Design review of a minibinder against a Kitasatospora purpeofusca protein

The target is a nuclear transport factor 2 family protein from Kitasatospora purpeofusca.

Target sequence: MSETGAQHYGAVALRHQYEAMTVGDMEQVVRHFAADLHYEEPSLGVVAHSPGEIAKGYQPWLTCARFTFPVLDAFGAGTRAALRWEMHGTILREMPGLVTPDHIGRTFIIHGATTAQFNDEQLIDRCGCYWDLGSFSAQFR

Starting binder sequence: MLNEEEKEKGKIKVFRLIYKIFIKYDDYSDDDIEDILEEIVDILKEINDKSYIEWVKNYFKEMKDEFDDNDAFSEFLDKLDELLS

Structure prediction before any mutation:
């Protein structure tokens, strides 16, 4: 039984989520979310309140890029956990407003962190995903 | 007239508004979609970059084909054509 650290249930859940994102298994990603939650991803201007909304927000990346999510660190304590990750990707398709056709074939790395609050059923009911959009777009200049 | 930094911030806003449509389309009313598209038009007017406007227009022509015939997108494309003329 792990009360803190990398084997804490919340850290394990977040790691499993990001492994599922790498292979595009949205069923495994969304199973960790509560049906009603607060999810934010400020770089994308996203505030979502259901697993379905979060899955929809992930779809452009699955369409426009090929990527993996190396997990650099994961830890939890009590009902909270955090994950340090990177996203290593290759642009396959334009993303209007940000990524143009000239960028197809270029690789990128995003550095980020995710925090989660878990409810009594050990599902995420508050989540934040934090990375820097400016650092991402600068890689294509 | 916007400098390059202000234009970049405007393009990021356009991207975020497009992303909002992706996430919320099935839950938004036609009025909600129209409001977002009008905000995009306003930003594109400020940026005043015809090649960028053309790129956004071409993207939304493809997107319209993926969604049902929603008059809001046709009206939006007409407004972009006005900006390009």
């Amino acid at each position: 039984m792990s009360e803190t650290g990398a084997q804490h249930y919340g850290a394990v859940a977040l790691r499993h989520q990001y492994e599922a994102m790498t292979v595009g298994d949205m069923e495994q990603v969304v199973r960790h979310f509560a049906a009603d939650l607060h999810y934010e991803e400020p770089s994308l201007g996203v505030v979502a309140h259901s697993p379905g909304e979060i899955a929809k927000g992930y779809q452009p990346w699955l369409t426009c890029a090929r990527f993996t999510f190396p997990v650099l660190d994961a830890f939890g304590a009590g009902t909270r956990a955090a994950l340090r990750w990177e996203m290593h990707g290759t642009i396959l398709r334009e993303m209007p407003g940000l990524v143009t056709p000239d960028h197809i074939g270029r690789t990128f790395i995003i550095h980020g962190a995710t925090t989660a609050q878990f409810n009594d059923e050990q599902l995420i009911d508050r989540c934040g995903c934090y990375w820097d959009l400016g650092s991402f777009s600068a890689q294509f200049r | 007239m916007l400098n390059e930094e202000e234009k970049e911030k405007g393009k990021i806003k356009v991207f975020r508004l497009i992303y909002k449509i992706f996430i919320k389309y099935d839950d938004y009313s036609d009025d909600d979609i129209e409001d977002i598209l009008e905000e995009i038009v306003d930003i594109l007017k400020e940026i005043n970059d015809k090649s960028y406007i053309e790129w956004v227009k071409n993207y939304f022509k493809e997107m319209k084909d993926e969604f049902d015939d929603n008059d809001a997108f046709s009206e939006f494309l007409d407004k972009l054509d006005e900006l390009l003329s």

All structures and binding effects described here are computed predictions, not measurements.

The first variant is Lys11Arg/Tyr52Phe. Binder Lys11, on helix 1, grazes target Gly97, while Tyr52, on helix 3, rests against the same loop residue. The predicted effect is positive, and both mutations are kept. Each new side chain meets Gly97 much as the old one did, so the contacts do not explain the gain.

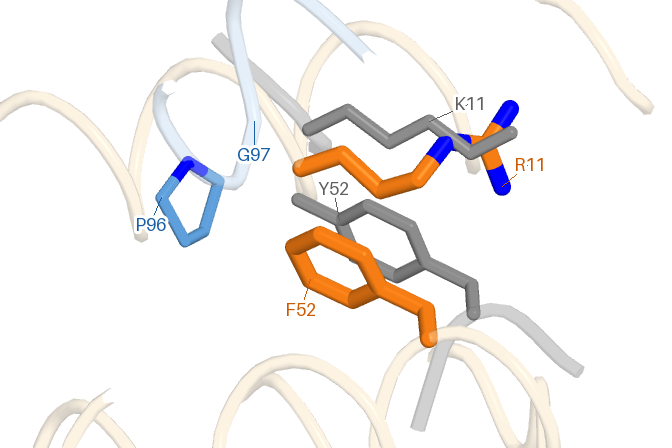
Tyr52Phe and Lys11Arg beside target Pro96 and Gly97, with old side chains gray, new ones orange and target residues blue. The close-ups each come from a single predicted structure, whose polar contacts are dashed; the discussion ignores those that don't recur across predictions.

Arg11Leu/Ile23Tyr/Asp26Gln alters helix 1, where Arg11 brushes target Gly97, Ile23 lies against target Val46, Glu53 and Gly57, and Asp26 forms a salt bridge with target Lys56. The variant ranks far below the best design so far and is dropped. It has no reliable modelled complex. Crowding by tyrosine and loss of the charge pair are both plausible causes.

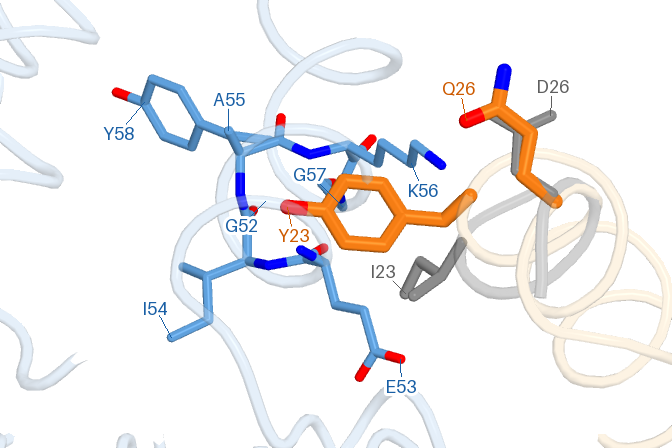
Ile23Tyr and Asp26Gln laid onto the earlier design's pose, near target Glu53, Lys56 and Gly57.

Arg16Met replaces a helix 1 arginine that hydrogen bonds to the backbone of target Ser43 and lies along Leu44 and Gly45. The calculation strongly disfavors it, so Arg16 stays. The binder can no longer be placed with confidence. Methionine is long and flexible but its side chain cannot donate a hydrogen bond, which suggests that arginine's polar tip anchors the helix.

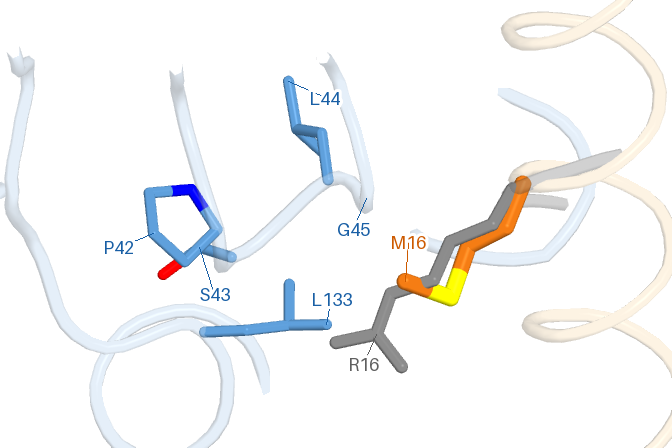
Arg16Met beside target Ser43, Leu44 and Gly45.

Tyr19Val changes a helix 1 residue that touches target Leu44, Val46, Gly57 and Pro60 and hydrogen bonds to the Gly57 backbone. This variant ranks higher and becomes the best design so far. Valine retains only Gly57 and Pro60, but binder Ile18 and Tyr59 now reach target Met95, and binder Phe22 reaches target Gln59. A smaller side chain may let its neighbors settle against the target, outweighing the lost hydrogen bond.

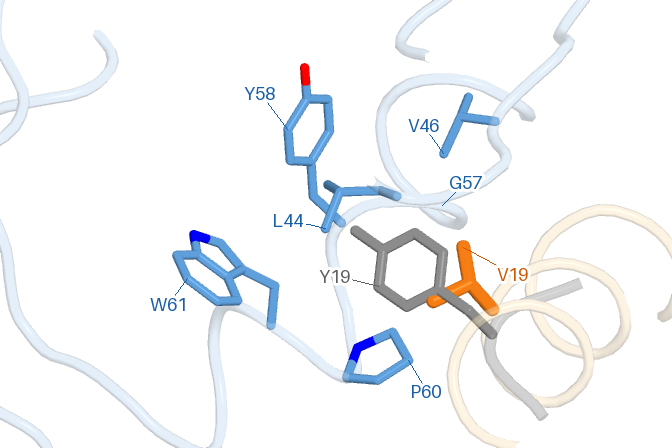
Tyr19Val among target Leu44, Val46, Gly57 and Pro60.

In Phe22Glu/Phe52Ile, the residues replaced are Phe22, which covers target Gln59 and Pro60, and Phe52, which by now meets both target Pro96 and Gly97. The predicted effect is strongly negative, and neither mutation is kept. Glu22 only grazes target Lys56, and Ile52 has no stable partner. Each ring probably supplied a flat face for a target proline, though their shares of the loss cannot be separated.

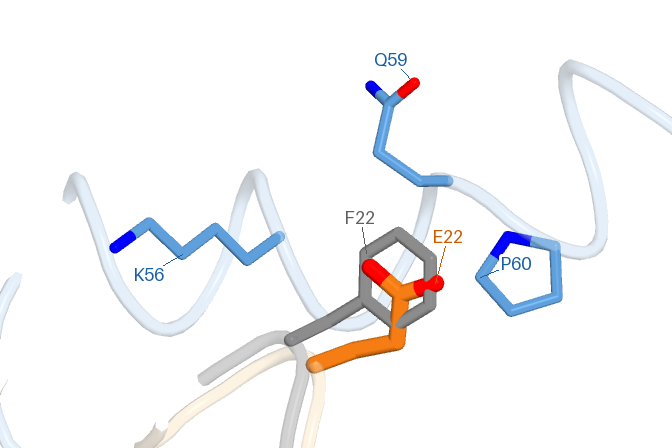
Phe22Glu near target Lys56, Gln59 and Pro60.

Phe22Gln changes only the helix 1 ring that lies over target Gln59 and Pro60. It ranks lower, and Phe22 remains. Glutamine makes glancing contact with target Lys56 and Pro60, and binder Val19 loses Pro60. This patch appears to suit a broad nonpolar surface better than a flexible polar group, even an uncharged one.

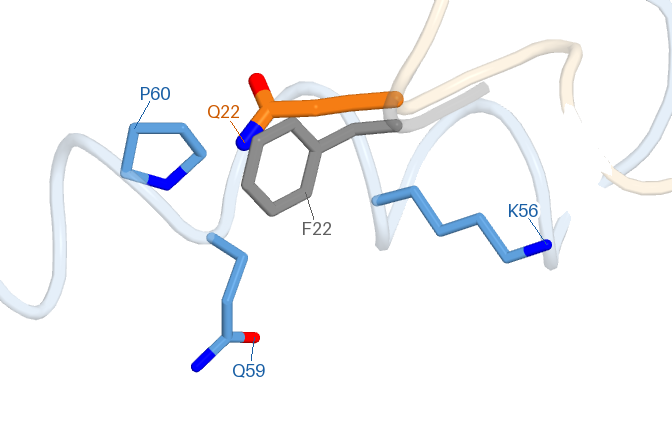
Phe22Gln near target Lys56, Gln59 and Pro60.

Ile23Pro/Phe52Met replaces the isoleucine against target Val46, Glu53 and Gly57 and the ring against target Pro96 and Gly97. The pair is heavily disfavored by the calculation and is set aside. No dependable binding arrangement emerges. Proline lacks the backbone NH needed for helical hydrogen bonding and may distort helix 1, although losing Phe52 could also matter.

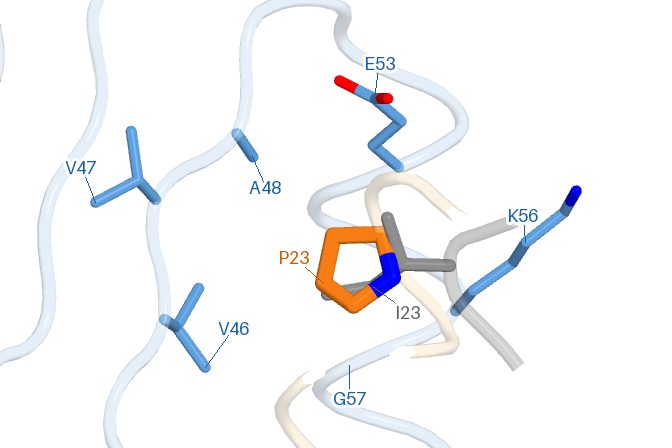
Ile23Pro beside target Val46, Glu53 and Gly57.

Ile18Tyr puts an aromatic ring where helix 1 touches target Met95. The predicted effect is negative, so isoleucine is retained. Tyrosine finds no lasting contact, and binder Val19 and Phe22 both come away from target Pro60. The larger side chain may fit poorly here and disturb the seating of its neighbors.

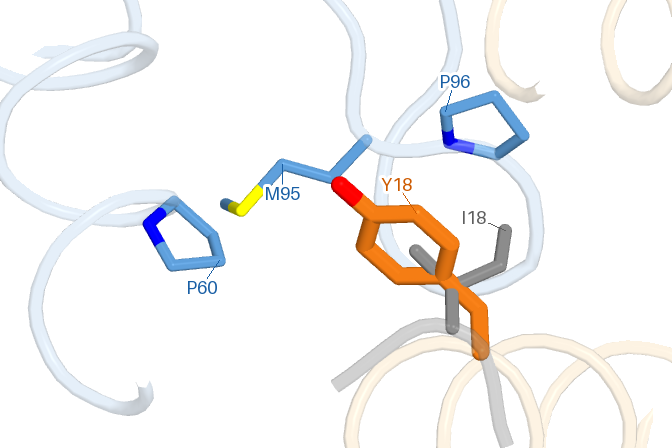
Ile18Tyr with target Pro60, Met95 and Pro96.

Ile12Thr/Phe15Leu also falls on helix 1. Ile12 contacts target Leu133, and Phe15 sits among target Leu44, Met95, Gly97 and Leu98. The variant ranks much lower and is discarded. Its position on the target is uncertain, but both mutations reduce nonpolar surface, which plausibly leaves this hydrophobic region underfilled.

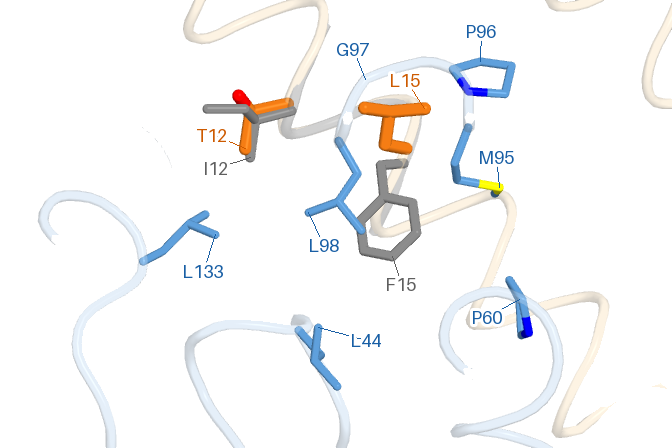
Phe15Leu and Ile12Thr laid onto the earlier design's pose, near target Leu44, Met95, Leu98 and Leu133.

Ile12Arg/Ile18Val/Phe22Val changes the binder's partners for target Leu133, Met95 and the Gln59 and Pro60 patch, respectively. The calculation disfavors it by a wide margin, and nothing carries forward. With no trustworthy complex to inspect, the likely explanation is some combination of a charge beside Leu133 and valines too short to preserve the packing.

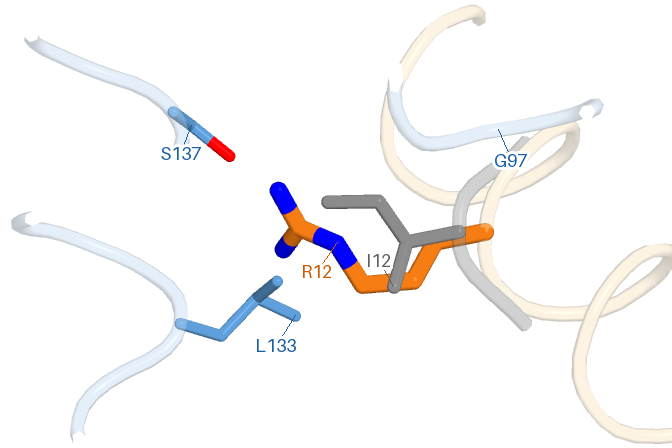
Ile12Arg near target Gly97, Leu133 and Ser137.

Phe15Met/Phe52Arg/Tyr59Phe changes aromatic residues around one target loop. Phe15 touches target Leu44, Met95, Gly97 and Leu98, Phe52 touches Pro96 and Gly97, and Tyr59 touches Met95 and Pro96. A large negative effect is predicted, and the variant is dropped. The binder shifts: Met15 meets target Trp61, Leu98 and Leu133, Arg52 hydrogen bonds to the Gly97 backbone, and Phe59 keeps only Pro96. Binder Glu8 also gains a salt bridge to target Arg141. These polar contacts apparently cannot make up for the original aromatic fit.

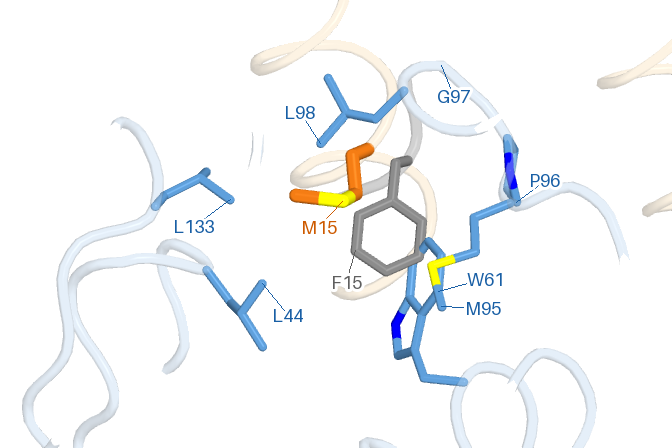
Phe15Met among target Leu44, Trp61, Met95, Leu98 and Leu133.

Ile12Thr/Arg16Val/Phe52Leu replaces the binder's contact with target Leu133, its hydrogen bond donor to target Ser43 and its ring on target Pro96 and Gly97. It ranks far lower and is not adopted. The modelled placement is unreliable, as with Arg16Met. Removing the arginine could be enough to explain this, but the other mutations may contribute.

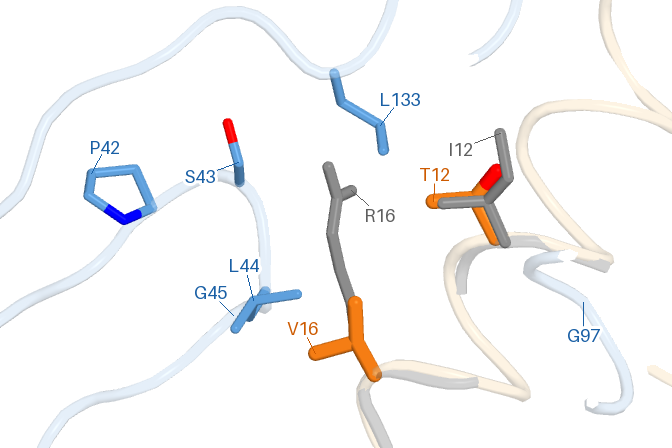
Arg16Val and Ile12Thr laid onto the earlier design's pose, near target Ser43, Leu44, Gly45 and Leu133.

Phe52Tyr restores the starting hydroxyl to the ring against target Pro96 and Gly97. The calculation strongly disfavors the reversal, and Phe52 stays. Tyrosine holds Gly97 but loses Pro96, while binder Phe15 and Ile18 lose target Met95 and binder Val19 loses target Pro60. The hydroxyl may be hard to accommodate beside this nonpolar loop. This single mutation also suggests that Tyr52Phe contributed to the first variant's gain.

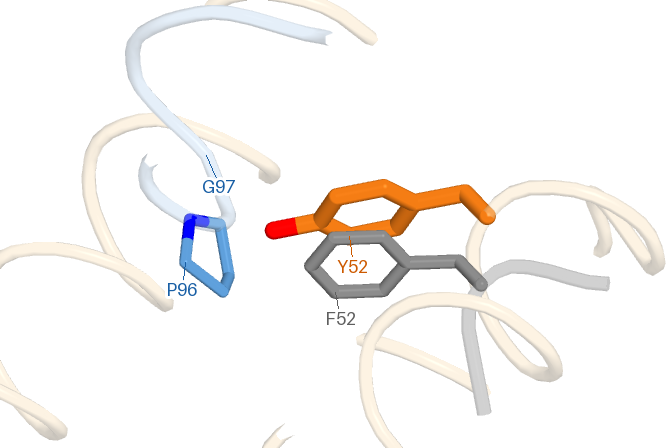
Phe52Tyr beside target Pro96 and Gly97.

Glu8Asp/Val19Ile/Phe52Tyr combines that same reversal with mutations at Glu8, which has no stable target contact, and Val19, which touches target Gly57 and Pro60. The predicted effect is sharply negative, and none is kept. No convincing complex is found. Since Phe52Tyr alone carries a large penalty, the result says little about Asp8 or Ile19.

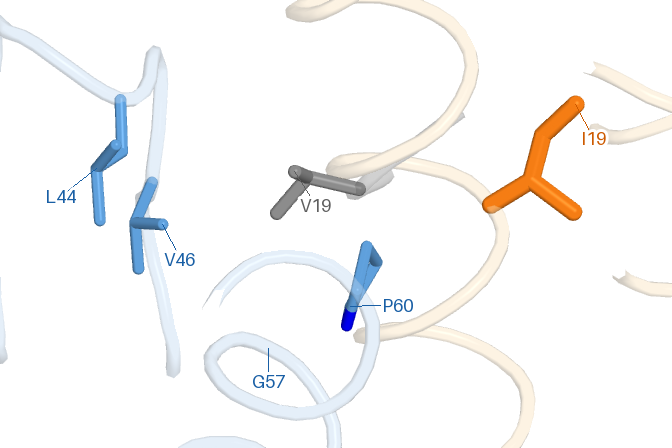
Val19Ile laid onto the earlier design's pose, near target Leu44, Val46, Gly57 and Pro60.

In Lys13Asn/Trp55Met/Leu77Ile, Trp55 on helix 3 spreads across target Glu94, Met95, Pro96, Thr100 and Pro101, while Lys13 on helix 1 and Leu77 on helix 4 make no persistent contact. The calculation favors the variant, and all three mutations carry forward. Met55 touches just Glu94 and Pro96, binder Ile18 moves from target Met95 to Pro96, and binder Val56 joins it there. A slimmer side chain may let the binder close around the proline. Asn13 and Ile77 still lack steady target contacts but could act through the fold, so Met55 cannot take sole credit.

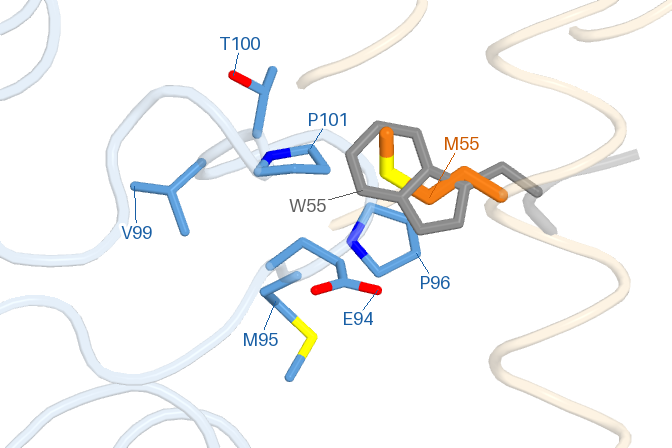
Trp55Met beside target Glu94, Met95, Pro96, Thr100 and Pro101.

Ile12Leu/Arg16Lys makes conservative exchanges at the residue touching target Leu133 and the one engaging target Ser43, Leu44 and Gly45. It ranks far below the best design so far and is rejected. The binder moves, leaving Leu12 in faint contact with target Arg80 and Thr115 and Lys16 without a stable partner. Positive charge alone may not substitute for arginine's hydrogen bonding geometry, though the altered branching at position 12 could also be responsible.

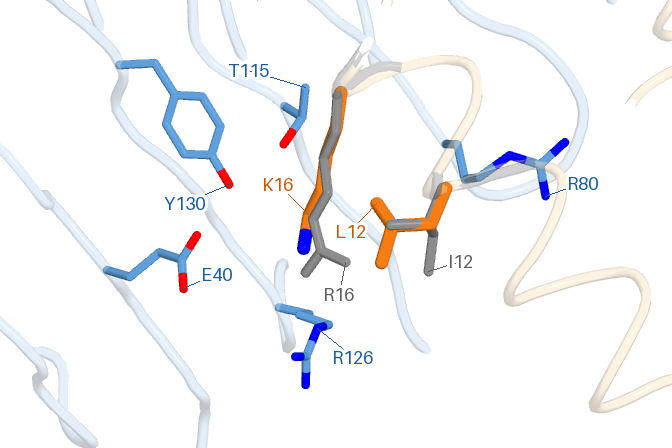
Arg16Lys and Ile12Leu with the old binder laid onto the new pose, near target Glu40, Arg80 and Thr115.

The best design overall is Lys11Arg/Lys13Asn/Tyr19Val/Tyr52Phe/Trp55Met/Leu77Ile. It ranks far higher than the start, and its interface is predicted with confidence.

Final binder sequence: MLNEEEKEKGRINVFRLIVKIFIKYDDYSDDDIEDILEEIVDILKEINDKSFIEMVKNYFKEMKDEFDDNDAFSEFIDKLDELLS

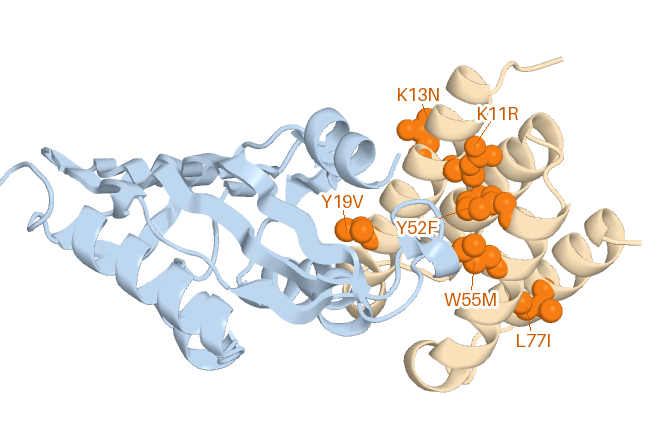
The whole final complex, with the target pale blue, the binder pale orange and side chains that differ from the start as orange spheres.

The predictions favor a largely nonpolar interface on binder helices 1 and 3, with Arg16 hydrogen bonded to the backbone of target Ser43. Single mutations support arginine over methionine at 16, isoleucine over tyrosine at 18, a compact valine at 19 and a phenylalanine at 22 against target Pro60, and phenylalanine at 52 against target Pro96 and Gly97. The contact between Val19 and target Pro60 is worth watching, since it disappears in every disfavored variant whose contacts can be read.

Combined mutations give less direct support for hydrophobic Ile12 at target Leu133, aromatic Phe15 between target Leu44 and Leu98, aliphatic Ile23 at target Val46, and acidic Asp26 opposite target Lys56. Binder Met55, Val56 and Tyr59 complete the packing around target Pro96. The predictions argue against removing Arg16, placing bulky tyrosines at 18 or 19, or adding polarity at 22 or 52. They also discourage trading this packing for a salt bridge between binder Glu8 and target Arg141, which is gained only in variants that rank lower.